Scientist: The target is the Activator of Hsp90 ATPase homologue 1/2-like C-terminal domain-containing protein from Agreia.

Target sequence: MVFDANAAPMRPRRAVESQLLVPFPASVVWPCLVDPVLLDGWLGHVLTDGRVGGRFAIVWPLGEPHEADWFGTIDESEPLRRLSIDFDPYVRLSFDLAPGLASDPRSCTVTVVHDASLAASEARAVAAFWAERLDDLSELLRGRPVDWNHTTKH

Starting minibinder: MRILDRLGLTEEEKNEVLARFGDDIARIAAELLWEFAKDDPERLEKVIRVFEKLPNARIRRHIRWVRGSR

Here is the predicted structure of the unmutated complex.
Amino acid sequence: MVFDANAAPMRPRRAVESQLLVPFPASVVWPCLVDPVLLDGWLGHVLTDGRVGGRFAIVWPLGEPHEADWFGTIDESEPLRRLSIDFDPYVRLSFDLAPGLASDPRSCTVTVVHDASLAASEARAVAAFWAERLDDLSELLRGRPVDWNHTTKH
Amino acid sequence: MRILDRLGLTEEEKNEVLARFGDDIARIAAELLWEFAKDDPERLEKVIRVFEKLPNARIRRHIRWVRGSR
């Protein structure tokens, strides 16, 4: 028997995690997390001080009339290892870089965690969103490491 | 639209923002407000005077953010 206390949608705190393994070391991947030129190739137009306690905003592309831009503060930045941003009290976003395959010392695992109050359907949408973002990151890393003018996303 | 002409940008600056953002005025405003807040308060004030008159809540949020207000 299911308790009826959950008949209305609940939005518990969820940490939605997505991962990407790439054949590139953290030294190649890290700039894609902190350089606004590279960030624009897979995530969005980023405005940032680049330091702990500094600002980090994501200006989303047009296409979602109800989404607001994200305005945050960097609360952790360990080069080649971890970036964490607190976007308004509702979303905390973190990226972790770790070694990839033991057989390939030039590989890296990128983990993104999106921590927010989310209903189950929202958590699935968030997971799908980050999977698509990480696919674009993989494409950026593999196809055009110096093509900063590539603004078309698939 | 000639709004970029009111901002006191060089031709190089205008061409750069158009190449990066096309006619997406909200993203152009976000970039310019951010860069001038960092480096050039006099130019920031000129840009704010132009952009705050647009009926664009997204741009006004960016103005508030670079001023350090809600």

Every structure and every effect on binding here comes from a computational prediction of the interface, and none is measured.

What does D23G do, in a loop of the binder?

Colleague: It scores level with the starting design, which remains our reference, the best design so far. Neither Asp23 nor Gly23 holds a contact with the target. Elsewhere, the backbone of binder Trp65 loses a hydrogen bond to target Arg55, at no apparent cost.

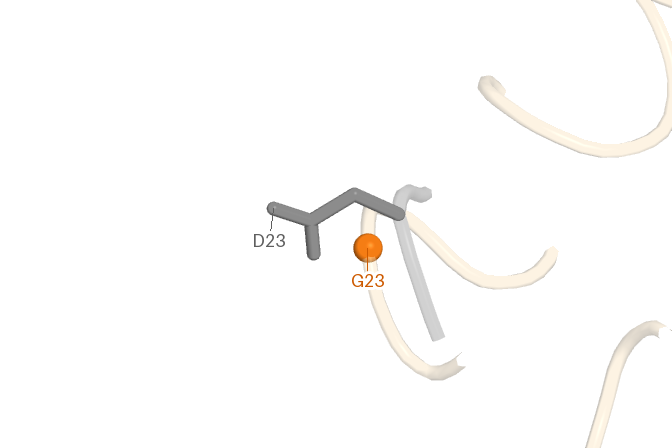
D23G is shown with the old side chain in gray and the new residue in orange; target residues, blue in the close-ups, are too distant to appear here. Each close-up shows one of several predicted models, with close polar atoms joined by dashes; some don't hold up in repeat predictions, and the text doesn't count them.

Scientist: What about E31Q, in helix 3?

Colleague: That is predicted to be helpful, and it becomes the reference. Glu31 and Gln31 both hydrogen-bond to target His45 and rest against it, so the contacts alone don't explain the gain. One inference is that a neutral amide keeps the bond while being easier than a charged carboxylate to withdraw from water.

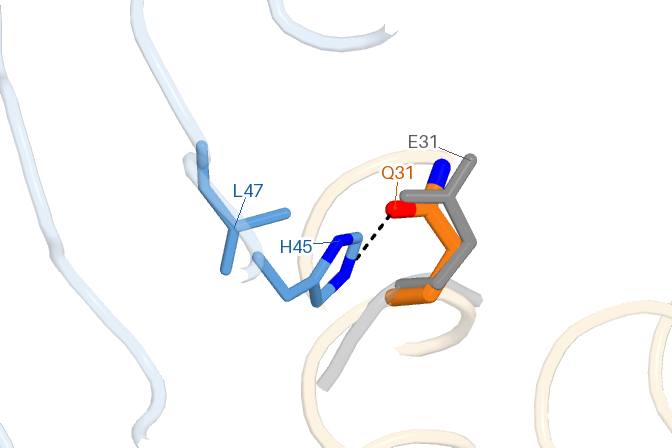
E31Q is shown beside target His45 and Leu47.

Scientist: And V66I, in helix 5?

Colleague: It is predicted to be harmless, with no gain, so the reference keeps Val66. Both valine and the slightly larger isoleucine only graze target Arg55.

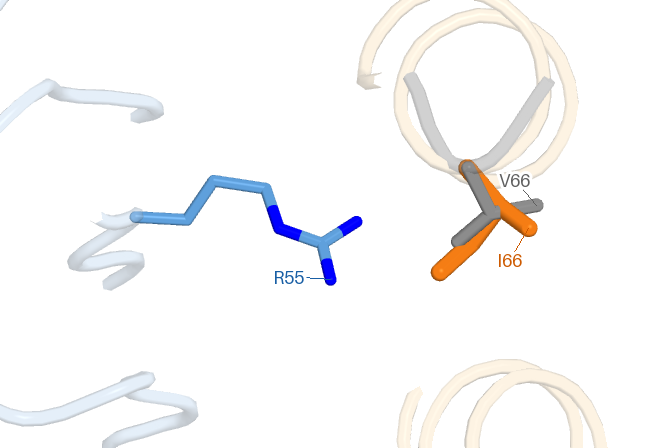
V66I is shown with target Arg55.

Scientist: How does R58Y fare, in the same helix?

Colleague: It scores far below the reference and is dropped. Arg58 forms a salt bridge with target Asp69, lies against it, and hydrogen-bonds to the backbone of target Trp60. With tyrosine, the binder has no reliable predicted placement. A neutral, rigid ring probably cannot replace a long cation that serves both partners.

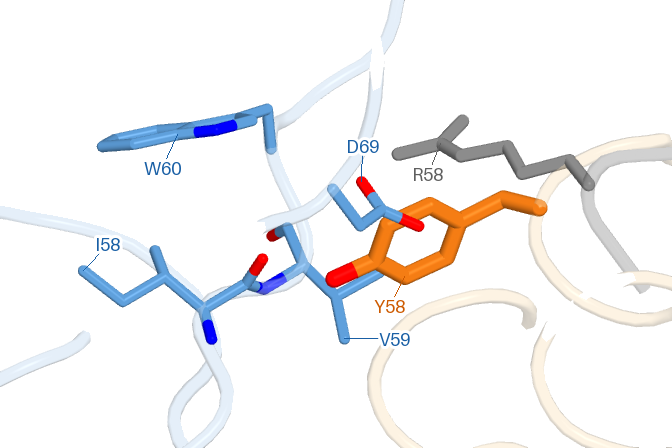
R58Y is overlaid on the reference pose, with target Ile58, Val59, Trp60 and Asp69.

Scientist: What happens with V17L/Q31E/K38H, across helices 2 and 3?

Colleague: The combination is predicted to be harmful, so the reference stands. Position 17 stays off the target. Glu31 keeps the hydrogen bond to target His45 but loses the packing. His38 gains a hydrogen bond to target Asp49, and binder Arg27 now meets target Pro61, yet these additions don't rescue the variant. Undoing E31Q is the likeliest cause, though it isn't isolated here.

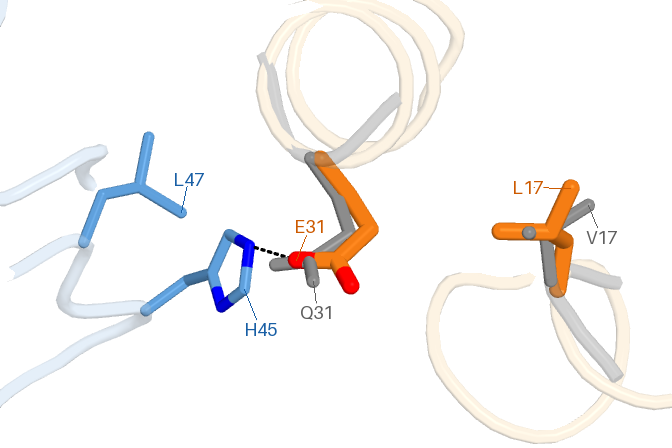
Q31E and V17L are shown with target His45 and Leu47.

Scientist: What does Q31Y do alone?

Colleague: It falls far below the reference, and Gln31 stays. Glutamine's hydrogen bond and packing with target His45 give way to a complex that cannot be modelled with confidence. Tyrosine can hydrogen-bond too, but its ring may be too bulky and its hydroxyl too far out.

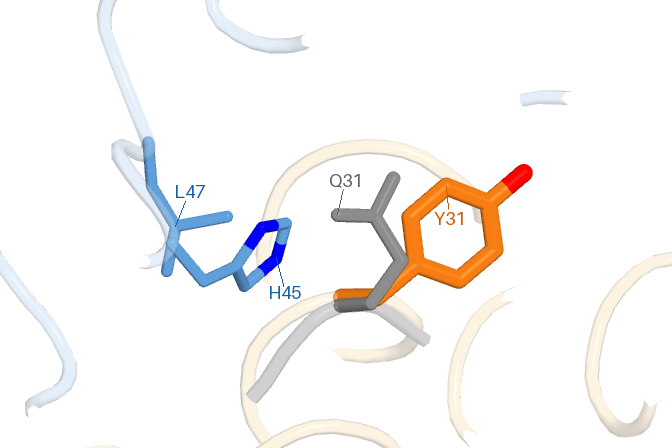
Q31Y appears next to target His45 and Leu47.

Scientist: And R6Q/S69G, near the binder's two ends?

Colleague: The pair is predicted to be neutral and isn't carried forward. Neither position, in helix 1 or the terminal loop, engages the target consistently before or after. Binder Arg27 picks up packing against target Pro61, without evident benefit.

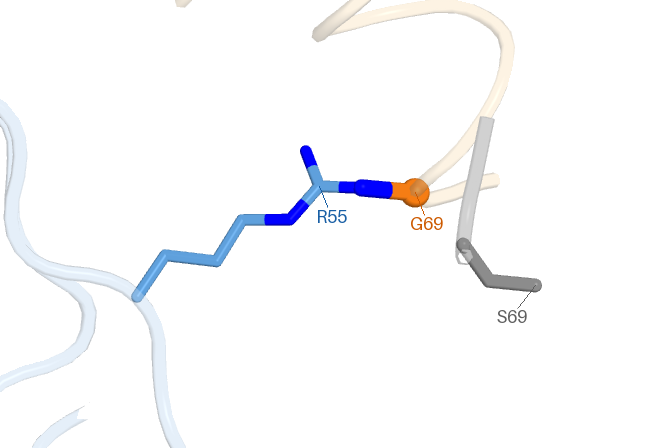
S69G is shown with target Arg55.

Scientist: How about A57P/G68E, in the binder's helix 5 and the loop after it?

Colleague: It scores about even, leaving the reference unchanged. Old and new residues alike make no lasting target contact. Binder Gln31 loses its packing against target His45, which suggests that this packing is dispensable.

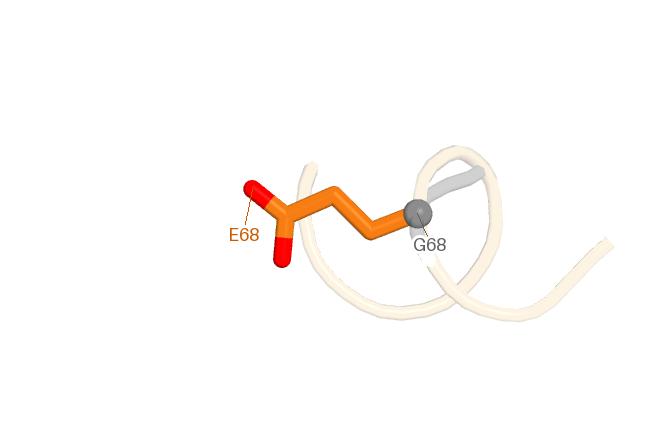
G68E is shown with no target residue near enough to draw.

Scientist: What comes of F21R/W34S, in helices 2 and 3?

Colleague: That variant scores below the reference and is set aside. Phe21 leans on target His45, while Trp34 spreads across target Leu47, Thr48, Asp49 and Arg55. After mutation the binder sits differently, with Arg21 against target Phe71 and Ser34 making no stable contact. Losing broad aromatic surfaces plausibly unseats it, but the two effects can't be separated.

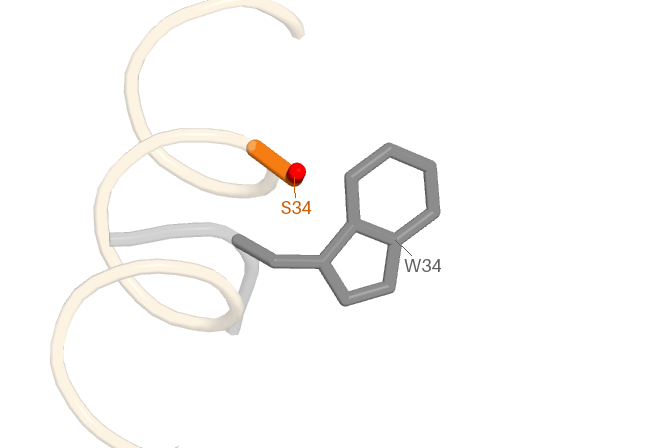
W34S is shown with the old binder overlaid on the new pose and no target residue within drawing range.

Scientist: And A19S/Q31E?

Colleague: It is predicted to be harmful, so neither mutation is kept. Position 19, in helix 2, stays out of the interface, and Glu31 retains both the bond and the packing with target His45. Both variants that restore glutamate fare worse, which fits the idea that its charge is unwelcome here.

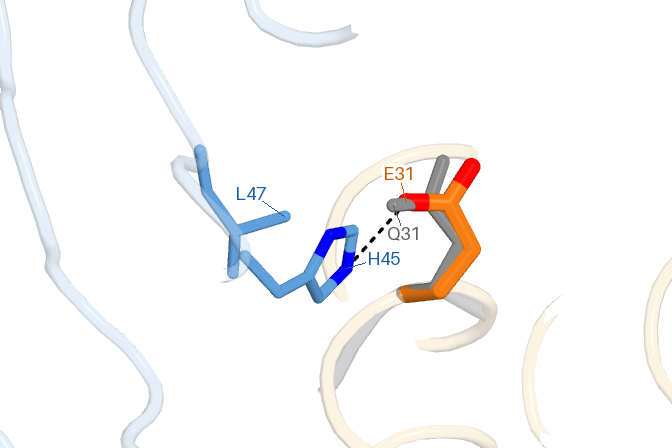
Q31E is drawn with target His45 and Leu47.

Scientist: What about R27Q/W65L, in helices 3 and 5?

Colleague: It scores far below the reference and is discarded. Arg27 makes a salt bridge with target Asp40 and rests on target Val59. Trp65 covers target Leu47, Arg55, Ala57 and Phe71, all on strands. The variant has no dependable pose. Leucine may be too small to span that largely nonpolar patch, although R27Q could contribute.

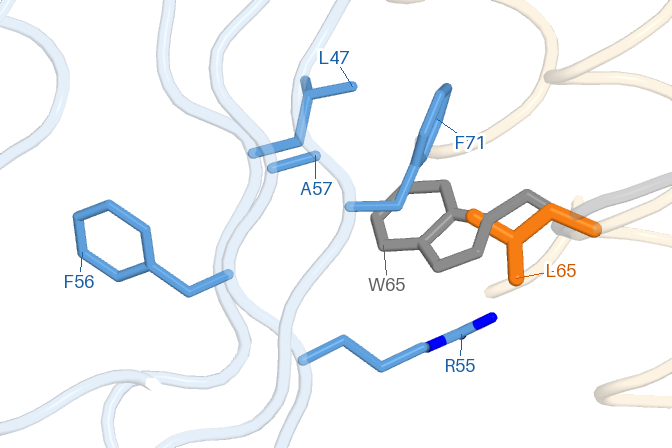
W65L is overlaid on the reference pose, with target Leu47, Arg55, Phe56, Ala57 and Phe71.

Scientist: How does D23G/A26V/S69G compare?

Colleague: It scores above the reference and replaces it, so all three mutations join E31Q. Gly23 remains off the target. In helix 3, Val26 brushes target Val59 and Asp69, where alanine had no regular contact, and Gly69 now lightly touches target Arg55. Binder Arg27 gains packing against target His45, while binder Ala30 loses its contact with target Val59. The glycine mutations appeared earlier in neutral variants, so valine's added nonpolar bulk is a plausible contributor, but no variant tests it alone.

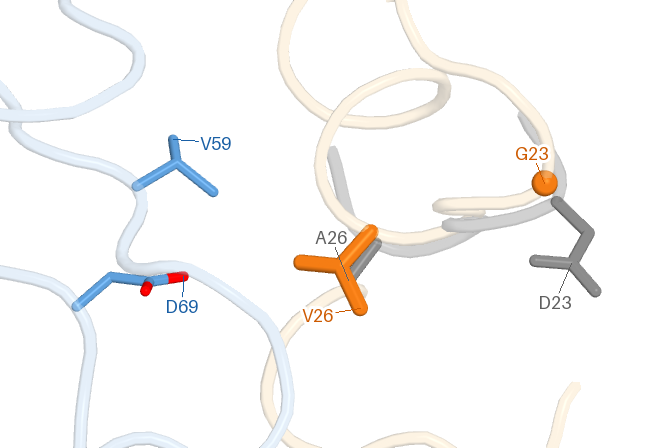
A26V and D23G are shown with target Val59 and Asp69.

Scientist: What does F21Q/V26W/R61I do?

Colleague: It is predicted to be very harmful, and the reference holds. Beforehand, Phe21 sits against target His45, Val26 skims target Val59 and Asp69, and Arg61, in helix 5, lies on target Phe71. Afterwards the binder's placement is uncertain. Tryptophan might crowd the interface while the other mutations remove useful packing, but none can be singled out.

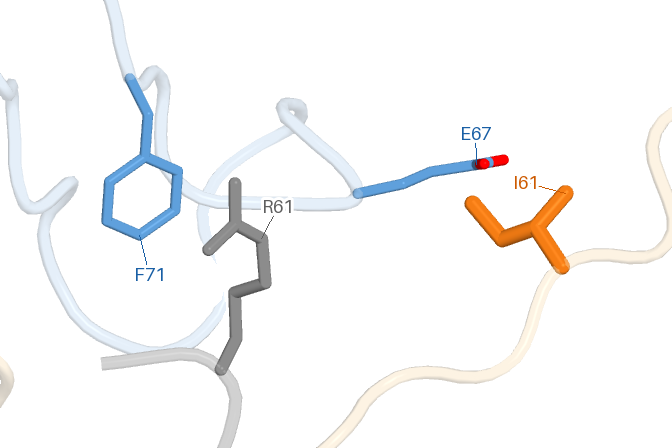
R61I is overlaid on the reference pose, with target Glu67 and Phe71.

Scientist: And Q31I by itself?

Colleague: That lands far below the reference, so glutamine stays. Gln31 hydrogen-bonds to target His45, whereas Ile31 makes only glancing contact with target His45 and Leu47. Removing charge is evidently not enough. Taken with glutamate and tyrosine, this suggests a site suited to a neutral, slender side chain that can hydrogen-bond.

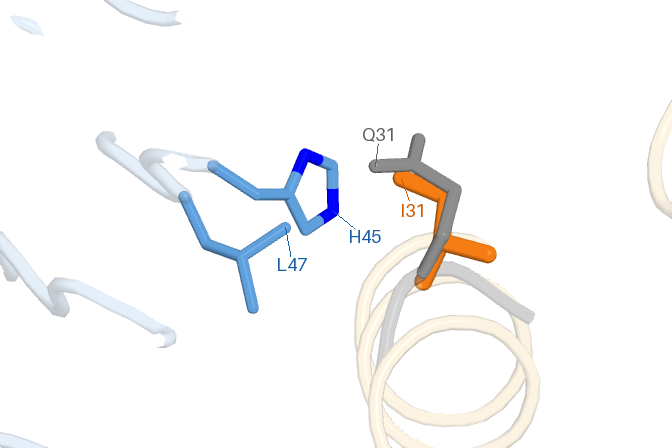
Q31I is shown alongside target His45 and Leu47.

Scientist: What about R27L/R60L, in helices 3 and 5?

Colleague: The pair is predicted to be helpful and becomes the reference. Arg27 had a salt bridge with target Asp40, a hydrogen bond to the backbone of target Val59, and packing against target His45 and Val59. Leu27 keeps only the packing, and binder Ala30 regains its contact with target Val59. Binder position 60 has no persistent target contact either way. Perhaps nonpolar packing matters most at 27, and leucine supplies it without burying a charge. Leu60 might also affect the binder's own fold, so the credit belongs to the pair.

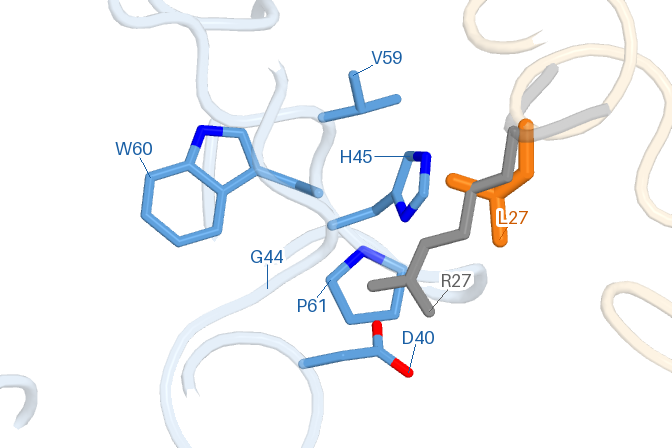
R27L is shown among target Asp40, Gly44, His45, Val59, Trp60 and Pro61.

Scientist: How does V47A/A57P do, in the binder's helices 4 and 5?

Colleague: It is predicted to be harmless but no better, and isn't adopted. Neither position holds on to the target before or after, which fits the lack of change.

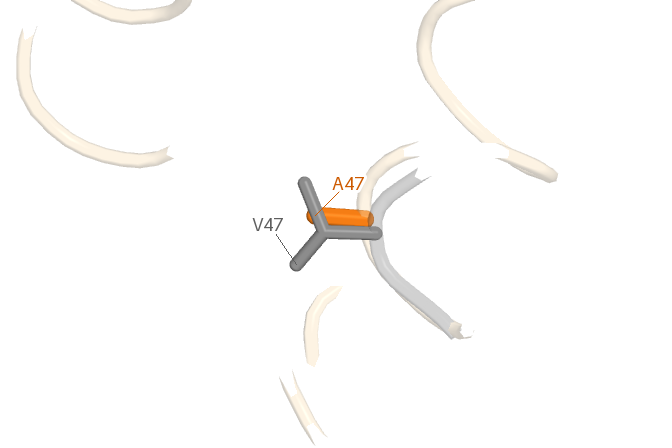
V47A is shown with no target residue close enough to include.

Scientist: And Q31H/R58N/V66Y?

Colleague: It scores far below the reference and is rejected. In the reference, Gln31 bonds to target His45, Arg58 engages target Asp69 and the Trp60 backbone, and Val66 just reaches target Arg55. No trustworthy pose emerges for the variant. Asparagine lacks arginine's charge and reach, and histidine is stiffer than glutamine. Both positions were sensitive to single mutations, so they are reasonable suspects, though bulky Tyr66 may also matter.

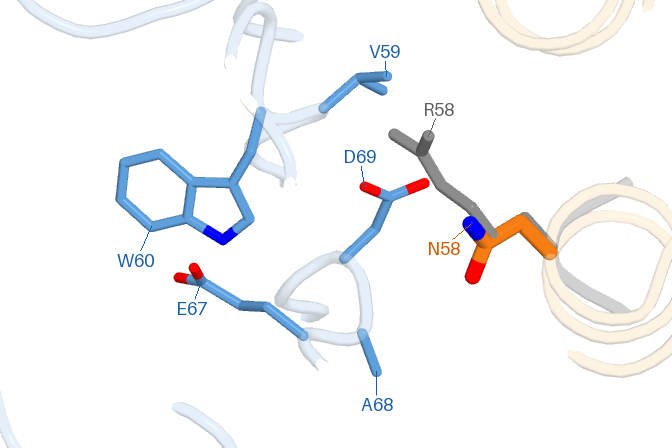
R58N is shown with target Val59, Trp60, Glu67, Ala68 and Asp69.

Scientist: Which design is best overall?

Colleague: The one carrying D23G/A26V/R27L/E31Q/R60L/S69G. It scores far above the start, and its interface is predicted with confidence.

Final sequence: MRILDRLGLTEEEKNEVLARFGGDIVLIAAQLLWEFAKDDPERLEKVIRVFEKLPNARILRHIRWVRGGR

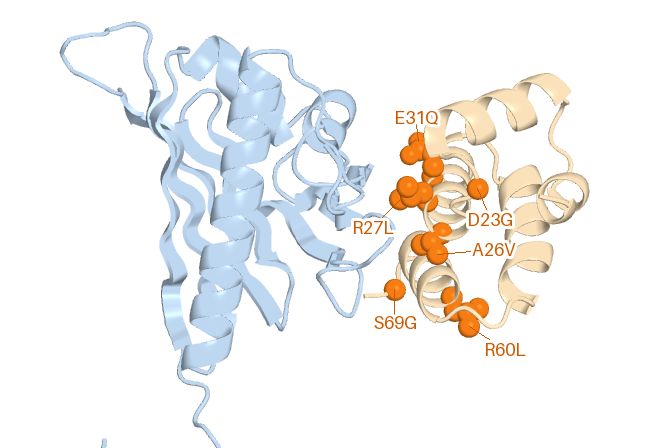
The whole final complex is shown with the target in pale blue, the binder in pale orange and the side chains that differ from the start as orange spheres.

Scientist: So what does this target want from a binder?

Colleague: The predictions favor helices 3 and 5 covering the target's strands with nonpolar surface, alongside well-placed polar bonds. Single mutations give the clearest evidence: a neutral amide at binder position 31 for target His45, and arginine at 58 for target Asp69 and the Trp60 backbone.

Around those, the models keep broad aromatics, with Trp34 and Trp65 over target Leu47 and Arg55, and Phe21 against target His45. Arg61 rests on target Phe71. Modest nonpolar residues, Val26, Leu27 and Ala30, suit the area around target Val59, and the salt bridge to target Asp40 appears dispensable. These preferences rest on contacts and combined mutations, so they are less certain. Binder His62 bonds to target Asp69 and contacts target Val59 and Phe71, but is never varied.

The predictions disfavor glutamate, tyrosine or isoleucine at 31, giving up Arg58, and combinations that shrink either interface tryptophan or put a large ring at 26 while replacing Phe21 and Arg61. Mutations confined to positions away from the interface are expected to change binding little.